The surface that this nanobody covers on its target, a DNA-binding protein from Enterobacterales, has two parts: a set of β-strands and a neighboring helical stretch. The strands offer backbone groups for hydrogen bonding as well as nonpolar patches, while the helical part mixes asparagine and glutamine with valine and methionine. All structures and binding outcomes described here are computer predictions, not measurements.

The target sequence is: MANYGLFVKGKMLGARQRPKVNGQGYYNEIGVGLEIPDGFGGTKSDQVIIRVSQSLVNAGLMNQANSFVGKLVQIPVYVRAWSMEGRDGVTYNLSNDAAITEIKG

The starting nanobody is: QVQLQESGGGLVQPGGSLRLSCAASGSISSGDIVGWYRQVPGKERELVATILPSGTTAFADSARGRFTISRGNAKNTVYLQMNNLKPEDTAVYYCWSRPGEGFGYGTWGQGTQVTVSS

Predicted structure:
């Protein structure tokens, strides 16, 4: 497991498959819940969506994510710009050597 | 609100086979994520197998090669075929489902006991 790089730390929300708009297949995603400052001394909820490659899906990462729902996790990610058919965006992607790590203390 | 009920558990000798069934009171659509967990008393539930809306299946290392998961032709049914059972497969097995586009905890069945003993 990498000791350096980008990580998302938060509450595991689980794994989902979201149908692609064109009807050809699915996006494989995991969600991590965040609590961020609201500017008034408290927090508000937010989430980060992390894309999972098909090879990681086949290796069981969606199962692993679902087994950790509700737990505090740390997830190695990388950020990638994409452009497809007139749409642009940035995705967080699960690193290829990734394991989802429960943080207990 | 979906309610899940497992069946097919029982006592079996090592090397034997069992087929677990999960029946829903409502609809389990092809767009749901469905899985099977197991739990040995005193331990956390272990994810054994899932089937995703795409049809992709995944298994715990302990189950790979011995278990298969499938959706039944009859709506609202999911199966776990367990072959070459070992004593360490002894556990309460739970069916579990969640909408495929959502996050969260989902719905759990009540469990069915599987005991592998000679």
């Amino acid at each position: 497991m990498a000791n350096y790089g980008l990580f998302v730390k938060g509450k595991m929300l689980g794994a989902r498959q979201r149908p692609k708009v064109n009807g050809q297949g699915y996006y494989n995603e995991i969600g991590v819940g965040l609590e961020i400052p609201d500017g008034f001394g408290g927090t508000k909820s937010d989430q980060v969506i992390i894309r999972v490659s098909q090879s990681l899906v086949n290796a069981g990462l969606m199962n692993q994510a679902n087994s950790f729902v509700g737990k505090l996790v740390q997830i190695p990610v990388y950020v990638r710009a994409w452009s497809m058919e007139g749409r642009d965006g940035v995705t967080y992607n699960l690193s290829n050597d990734a394991a989802i790590t429960e943080i207990k203390g | 609100q979906v309610q899940l009920q497992e069946s097919g558990g029982g006592l079996v000798q090592p090397g034997g086979s069992l087929r677990l069934s999960c029946a829903a009171s409502g609809s389990i659509s092809s767009g749901d994520i469905v899985g099977w967990y197991r739990q040995v008393p005193g331990k956390e539930r272990e994810l054994v197998a899932t089937i995703l809306p795409s049809g992709t299946t995944a298994f715990a290392d302990s189950a790979r090669g011995r278990f298969t998961i499938s959706r039944g032709n009859a709506k609202n049914t999911v199966y776990l075929q367990m072959n070459n059972l070992k004593p360490e497969d002894t556990a309460v097995y739970y069916c579990w489902s969640r909408p495929g586009e959502g996050f969260g905890y989902g719905t759990w069945g009540q469990g069915t006991q599987v005991t592998v003993s000679s």

Residues are numbered sequentially along each chain, not by an antibody scheme. At the start, the binder's CDR3 loop lies along the strands, and its CDR2 loop spans from target Q17 and Y26 to target M62 and N63. Each mutant is made from the best design so far, the incumbent, and compared with it. Mutations carry forward only when the mutant replaces the incumbent.

The first mutant changes I to P at position 33 and Y to F at position 105. Binder I33, in CDR1, grazes target A15, R16 and N66, and Y105, in CDR3, rests on target V69. The mutant is predicted to bind far worse and cannot be placed reliably on the target. Proline, which restricts the backbone and removes its NH, is a likelier cause than the loss of a hydroxyl, though this pair does not separate the two.

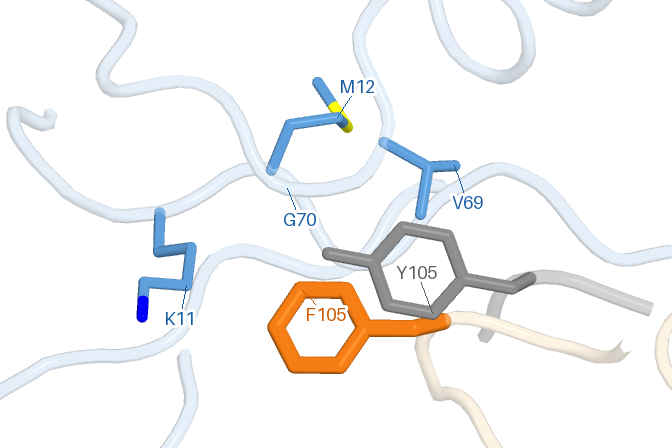
Y to F at position 105 near target K11, M12, V69 and G70, with the old side chain gray, the new one orange and target residues blue. In every panel, a dashed line is a polar contact in that particular model; the description keeps to bonds found in a majority of the models.

The next mutant combines S to H at position 54 with Y to V at position 105. Binder S54, in CDR2, hydrogen-bonds to target Q17, partly through backbone, and lies against target Y26, while Y105 covers target V69. This pair comes out far behind in the prediction, with no dependable binding geometry. Histidine may not fit where serine makes its bonds, and valine may fall short of the surface that the ring reaches.

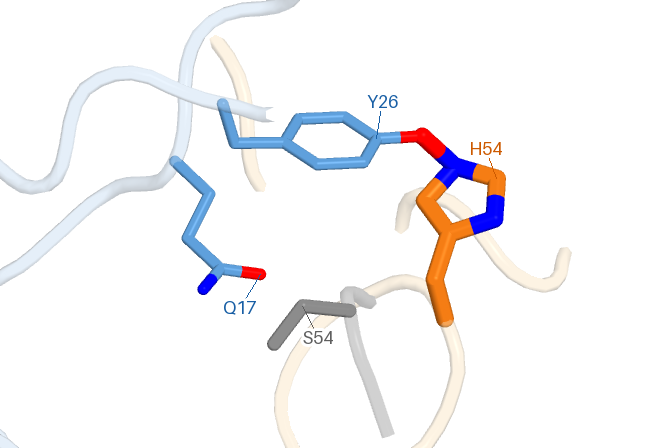
S to H at position 54, beside target Q17 and Y26.

Another mutant changes L to F at position 52 and E to S at position 101. Binder L52, in CDR2, sits against target Q17 and M62, and E101, in CDR3, against target P19. Predicted binding is about the same, so the starting design stays. Phenylalanine keeps the leucine's partners, whereas serine only brushes target R16, Q17 and P19. Both changes may be tolerated, or a gain at one may offset a loss at the other.

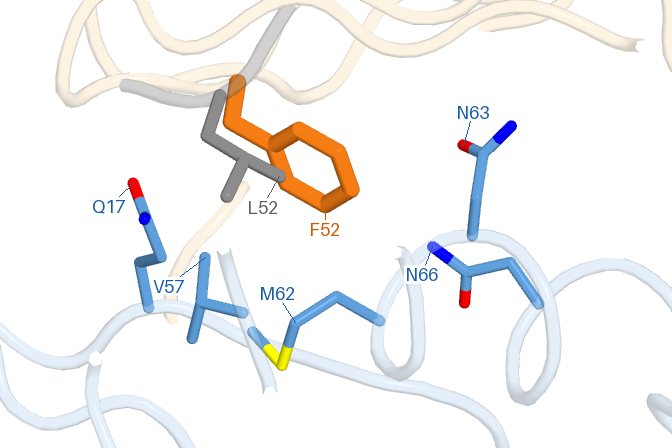
L to F at position 52, among target Q17, V57, M62, N63 and N66.

Within CDR3, R to N at position 98 is paired with F to E at position 103. Binder R98 hydrogen-bonds to target N66 and the backbone of A15. Binder F103 covers a broad strand patch made of target L13, G14, A15, R16, I30, G31 and I49. The pair is computed to be highly unfavorable, and no trustworthy complex emerges. Glycines leave room for a ring to lie close to a sheet, and putting a carboxylate there probably sacrifices packing while burying a charge. Asparagine may also be too short to replace the arginine.

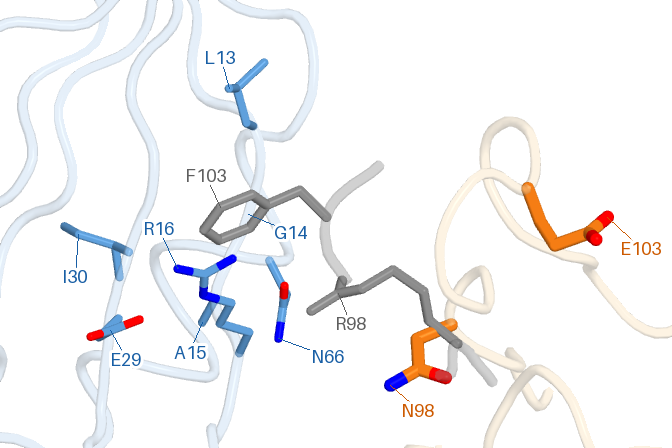
F to E at position 103 and R to N at position 98, laid onto the incumbent's pose near target L13 to R16, I30 and N66.

The mutation R to K at position 98 is made alone, replacing the arginine that links target A15 and N66. This mutant is a better predicted binder and becomes the incumbent. Lysine keeps the hydrogen bond to the A15 backbone but lacks the one to N66, so the contacts do not explain the gain. Its slimmer charged tip may simply fit more easily.

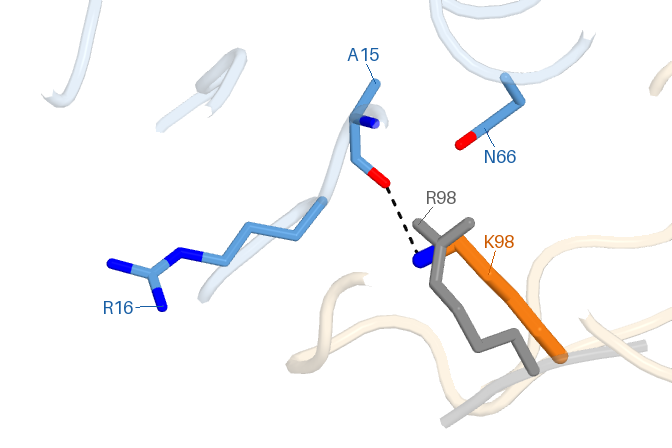
R to K at position 98, with target A15, R16 and N66.

Next come G to I at position 100 and E to R at position 101. Binder G100 pairs backbone to backbone with target Q17, and E101 leans on target P19. The mutations are expected to reduce affinity greatly, and the binder's placement becomes uncertain. A β-branched residue may prevent the conformation that glycine uses to meet the strand, and the new arginine may be repelled by target R16.

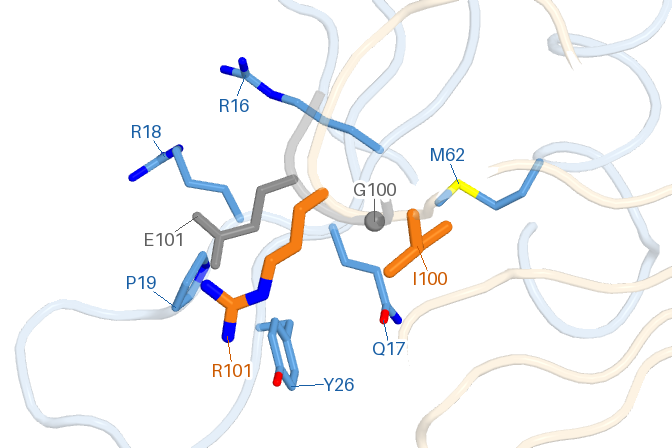
G to I at position 100 and E to R at position 101, near target R16 to P19, Y26 and M62.

The following mutant carries K to Q at position 98 and Y to P at position 105. The lysine bonds to the backbone of target A15, and the tyrosine contacts target V69. It is a far poorer predicted binder, without a well-defined pose. Glutamine removes the positive charge, while proline removes the ring and may distort neighboring binder G104, which pairs with the backbone of target L13. Either could be responsible.

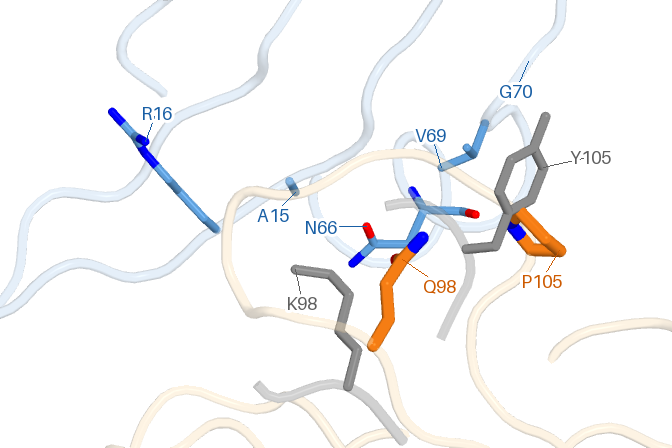
K to Q at position 98 and Y to P at position 105, laid onto the incumbent's pose near target A15, R16, N66, V69 and G70.

The mutations I to N at position 33 and T to I at position 56 are tested together. Binder I33 has only glancing contact with target A15, R16 and N66, and T56, in CDR2, rests against target V57. The mutant is predicted to bind worse. Binder N33 gains a hydrogen bond to target N66 and I56 still meets V57, but binder P53 loses its contact with target Y26. A new hydrogen bond must repay the cost of shedding water, and this one may not make up for a disturbed CDR2.

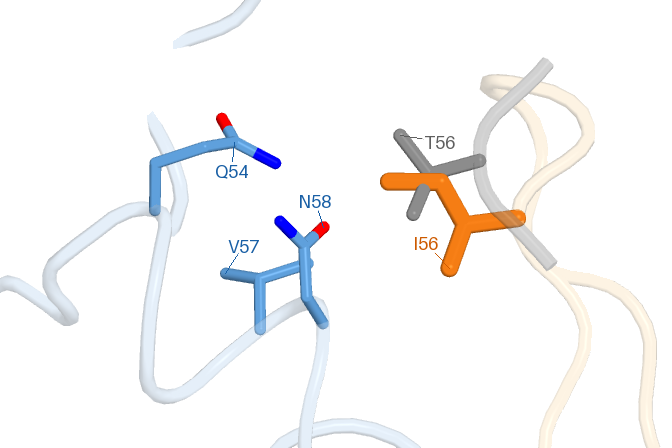
T to I at position 56, facing target Q54, V57 and N58.

The mutation L to F at position 52 returns, now with G to A at position 102. In the incumbent, binder L52 contacts target Q17, and G102 skims target A15 and R16. The pair comes out ahead in the prediction and joins K98 in the incumbent. Binder F52 settles against target M62, A102 remains marginal, and K98 gains a hydrogen bond to target N66. Aromatic rings pack well with methionine, and alanine may steady CDR3. Since F52 brings no net gain in its earlier pairing, it cannot take the credit alone.

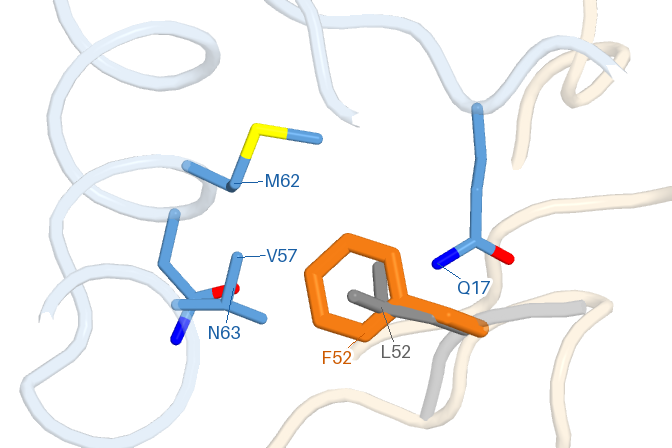
L to F at position 52, with target Q17, V57, M62 and N63.

In CDR2, S to M at position 54 accompanies A to Y at position 58. The serine holds target Q17 by hydrogen bonds and touches Y26, while the alanine lies at the fringe of target V57, N58 and N63. The combination is computed to be unfavorable. Binder M54 lies on target G25 and Y26, Y58 reaches target G60 and N63, and F52 picks up target Q17. The added packing apparently does not compensate for the serine's lost hydrogen bonds, although the tyrosine may have a cost of its own.

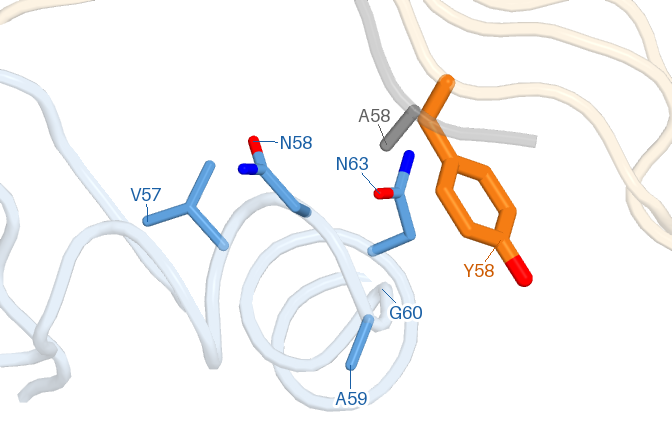
A to Y at position 58, alongside target V57 to G60 and N63.

A further mutant changes A to L at position 102 and F to W at position 103. The alanine scarcely meets target A15 and R16, and the phenylalanine fills the strand patch around target G14 and G31. The prediction is essentially level, and the incumbent stays. Binder L102 remains peripheral, while W103 adds packing on target E29 and a hydrogen bond to Q47 but gives up I49. The larger ring seems to trade one contact for others of similar worth.

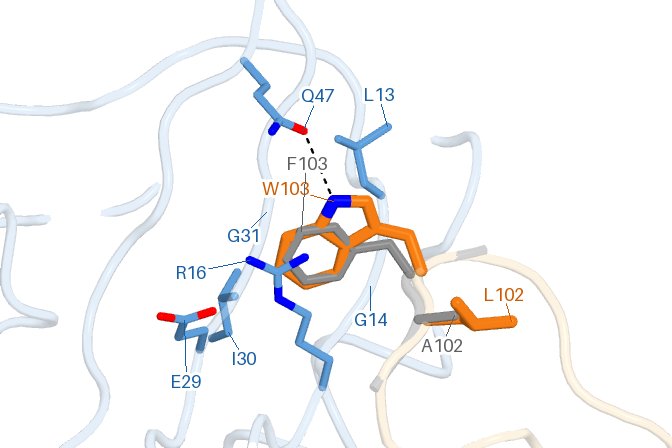
F to W at position 103 and A to L at position 102, by target L13, G14, R16, E29 to G31 and Q47.

The mutation T to S at position 56 is then combined with A to L at position 102. Both old residues make only faint contact, the threonine with target Q54, V57 and N58 and the alanine with target A15 and R16. The pair is expected to enhance affinity, and both mutations are carried forward. Binder S56 forms a hydrogen bond to target Q54, L102 still hardly engages the target, and K98 loses its bond to target N66. Without threonine's methyl group, the hydroxyl may turn more freely toward Q54, though a contribution from the leucine cannot be excluded.

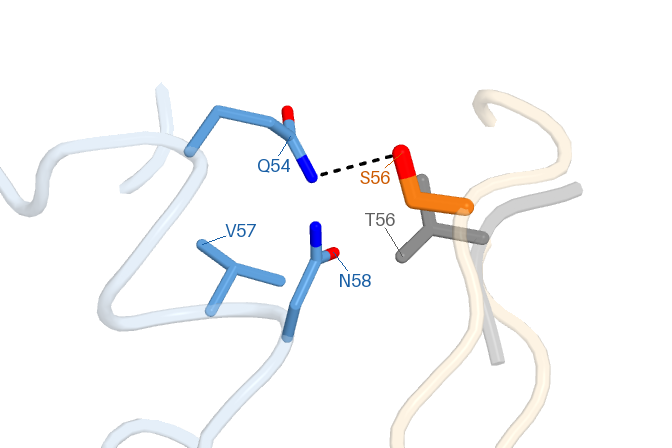
T to S at position 56, next to target Q54, V57 and N58.

Two aromatic exchanges follow, F to W at position 103 and Y to F at position 105. The old rings cover the target's strand patch and V69, respectively. Expected affinity hardly moves, and neither is kept. Tryptophan again exchanges target I49 for E29 and a hydrogen bond to Q47, while F105 stays on target V69. Both sites appear to accept a related ring.

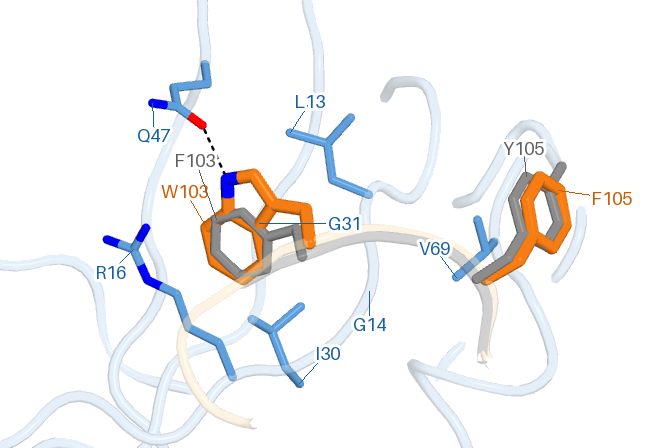
F to W at position 103 and Y to F at position 105, with target L13, G14, R16, I30, G31, Q47 and V69.

The single mutation F to Y at position 103 adds a hydroxyl to the ring that lies across target L13 to R16, I30, G31 and I49. This mutant is predicted to bind about as well as the incumbent, which remains in place. Tyrosine preserves most of the packing and bonds to target R16 but loses I49. The flat aromatic face probably matters more here than a polar group at its edge.

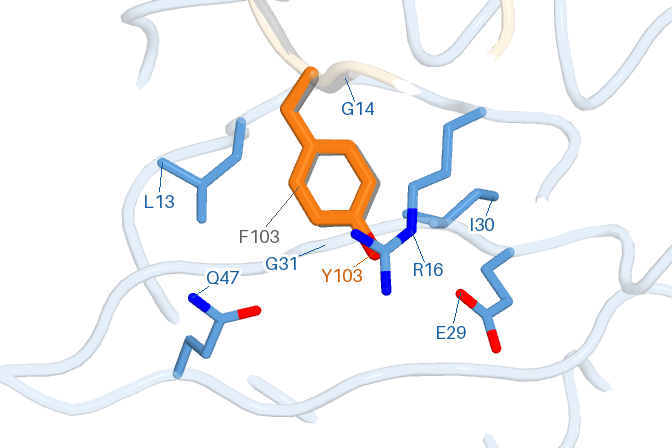
F to Y at position 103, near target L13, G14, R16, E29 to G31 and Q47.

The next mutant has D to N at position 32 and E to S at position 101. Binder D32, in CDR1, has no consistent partner on the target, and E101 touches target P19. The result is a far poorer predicted binder whose position on the target is unresolved. The contacts do not explain so large a drop, especially as S101 appears in an earlier neutral pair. Binder D32 may support the loop structure, or removing two negative charges may weaken attraction to the region around target R16.

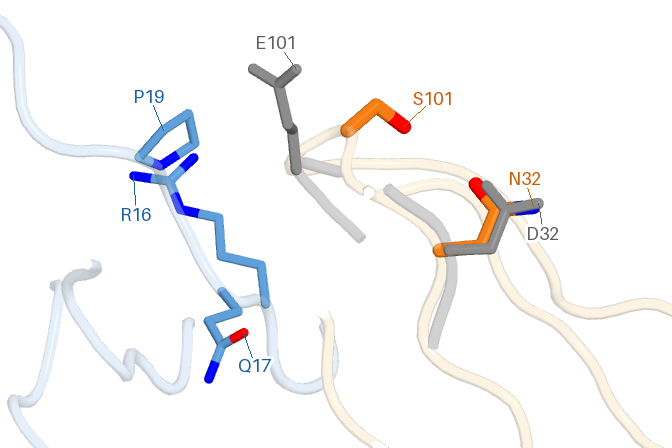
E to S at position 101 and D to N at position 32, laid onto the incumbent's pose near target R16, Q17 and P19.

The mutations S to G at position 54 and A to N at position 58 come together. The serine engages target Q17 and Y26, and the alanine now rests on target N58. In the prediction, the mutant falls far behind. The new asparagine hydrogen-bonds to target N63, but glycine loses the bonds to target Q17 and only grazes Y26. Binder F52 also loses its contact with target V57, and S56 its bond to target Q54, suggesting that CDR2 loosens as a whole.

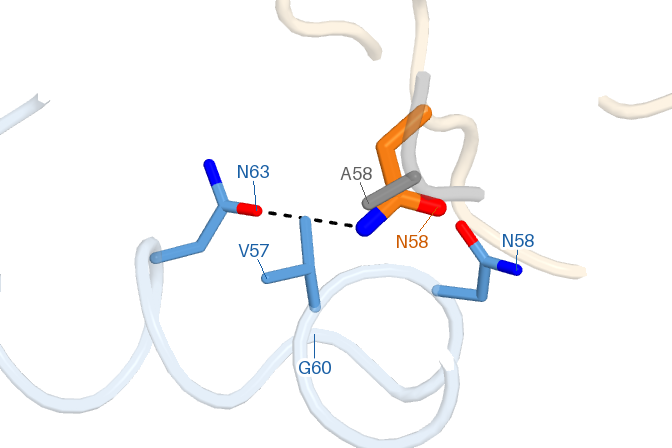
A to N at binder position 58, opposite target V57, N58, G60 and N63.

The mutation T to D at position 50 replaces a CDR2 residue that both packs against and hydrogen-bonds to target N63. It is computed to be strongly unfavorable. The binder adopts a different pose, in which D50 lies against target R16 and forms a salt bridge with it. The threonine probably helps hold the binder in register on the helix, and an ion pair in a new orientation seems a poor substitute.

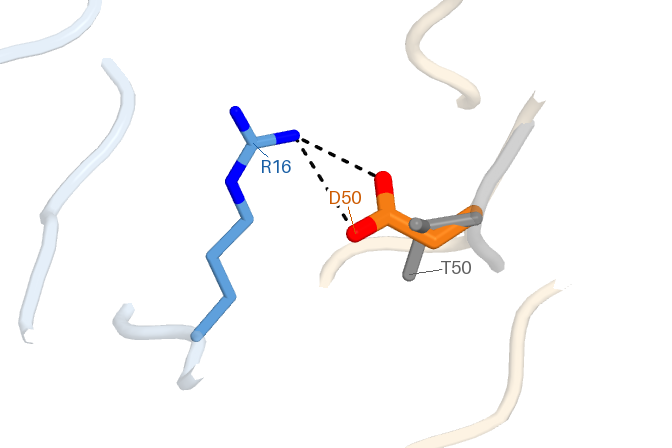
T to D at position 50 with target R16, the old binder laid onto the new pose.

The mutation Y to F at position 105 is now made alone, on the ring that contacts target V69. It is computed to be neutral, and the tyrosine stays. Phenylalanine makes the same contact, so the hydroxyl appears dispensable. This also points to proline at position 33 as the problem in the first mutant, although the background differs.

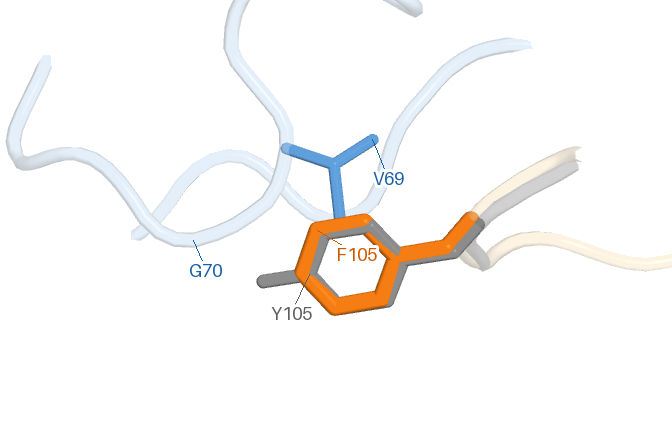
Y to F at position 105, beside target V69 and G70.

The mutation S to W at position 54 puts a large ring in place of the serine that bonds to target Q17 and touches Y26. The mutant is predicted to bind far worse. Tryptophan still contacts Y26, but the hydrogen bonds to Q17 disappear, as does the one from binder S56 to target Q54. Taken with the histidine, methionine and glycine mutants, this isolated change suggests that the site needs both small size and a hydroxyl.

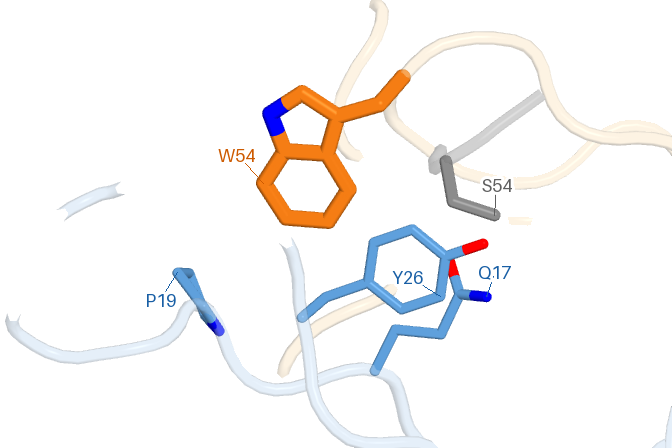
S to W at position 54, with target Q17, P19 and Y26.

The best design overall carries L to F at position 52, T to S at position 56, R to K at position 98 and G to L at position 102, the last by way of alanine. It is predicted to bind far better than the start, and its interface is modelled with confidence.

Its sequence is: QVQLQESGGGLVQPGGSLRLSCAASGSISSGDIVGWYRQVPGKERELVATIFPSGSTAFADSARGRFTISRGNAKNTVYLQMNNLKPEDTAVYYCWSKPGELFGYGTWGQGTQVTVSS

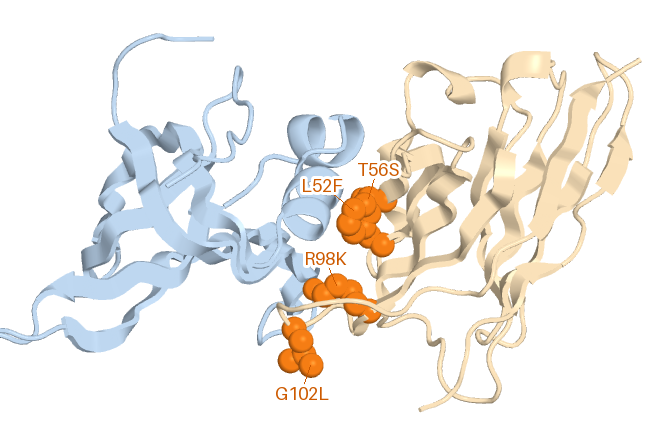
The final complex, with the target pale blue, the binder pale orange and the side chains that differ from the start as orange spheres.

On the target's strands, the predictions favor a CDR3 that combines backbone pairing with aromatic packing. Binder G100 and G104 bond to the backbones of target Q17 and L13. Position 103 needs a ring over the patch around target G14 and G31, where F, Y and W serve about equally, and either Y or F at position 105 covers target V69. Lysine is preferred to arginine at position 98, which reaches the backbone of target A15, while the peripheral position 102 accommodates leucine.

In CDR2, the predictions favor small hydroxyl-bearing residues facing the target's amides: binder T50 for target N63, S54 for target Q17 and S56 for target Q54. Among them, binder F52 supplies a nonpolar face for target V57 and M62. The clearest things to avoid are aspartate at position 50 and replacement of the serine at position 54. Paired mutations also caution against proline at position 33 or 105, bulk at position 58 or 100, charge at position 103, and removing the acids at positions 32 and 101 together. Extra contacts do not improve predicted binding here when they come at the cost of the hydrogen bonds to target Q17 or N63.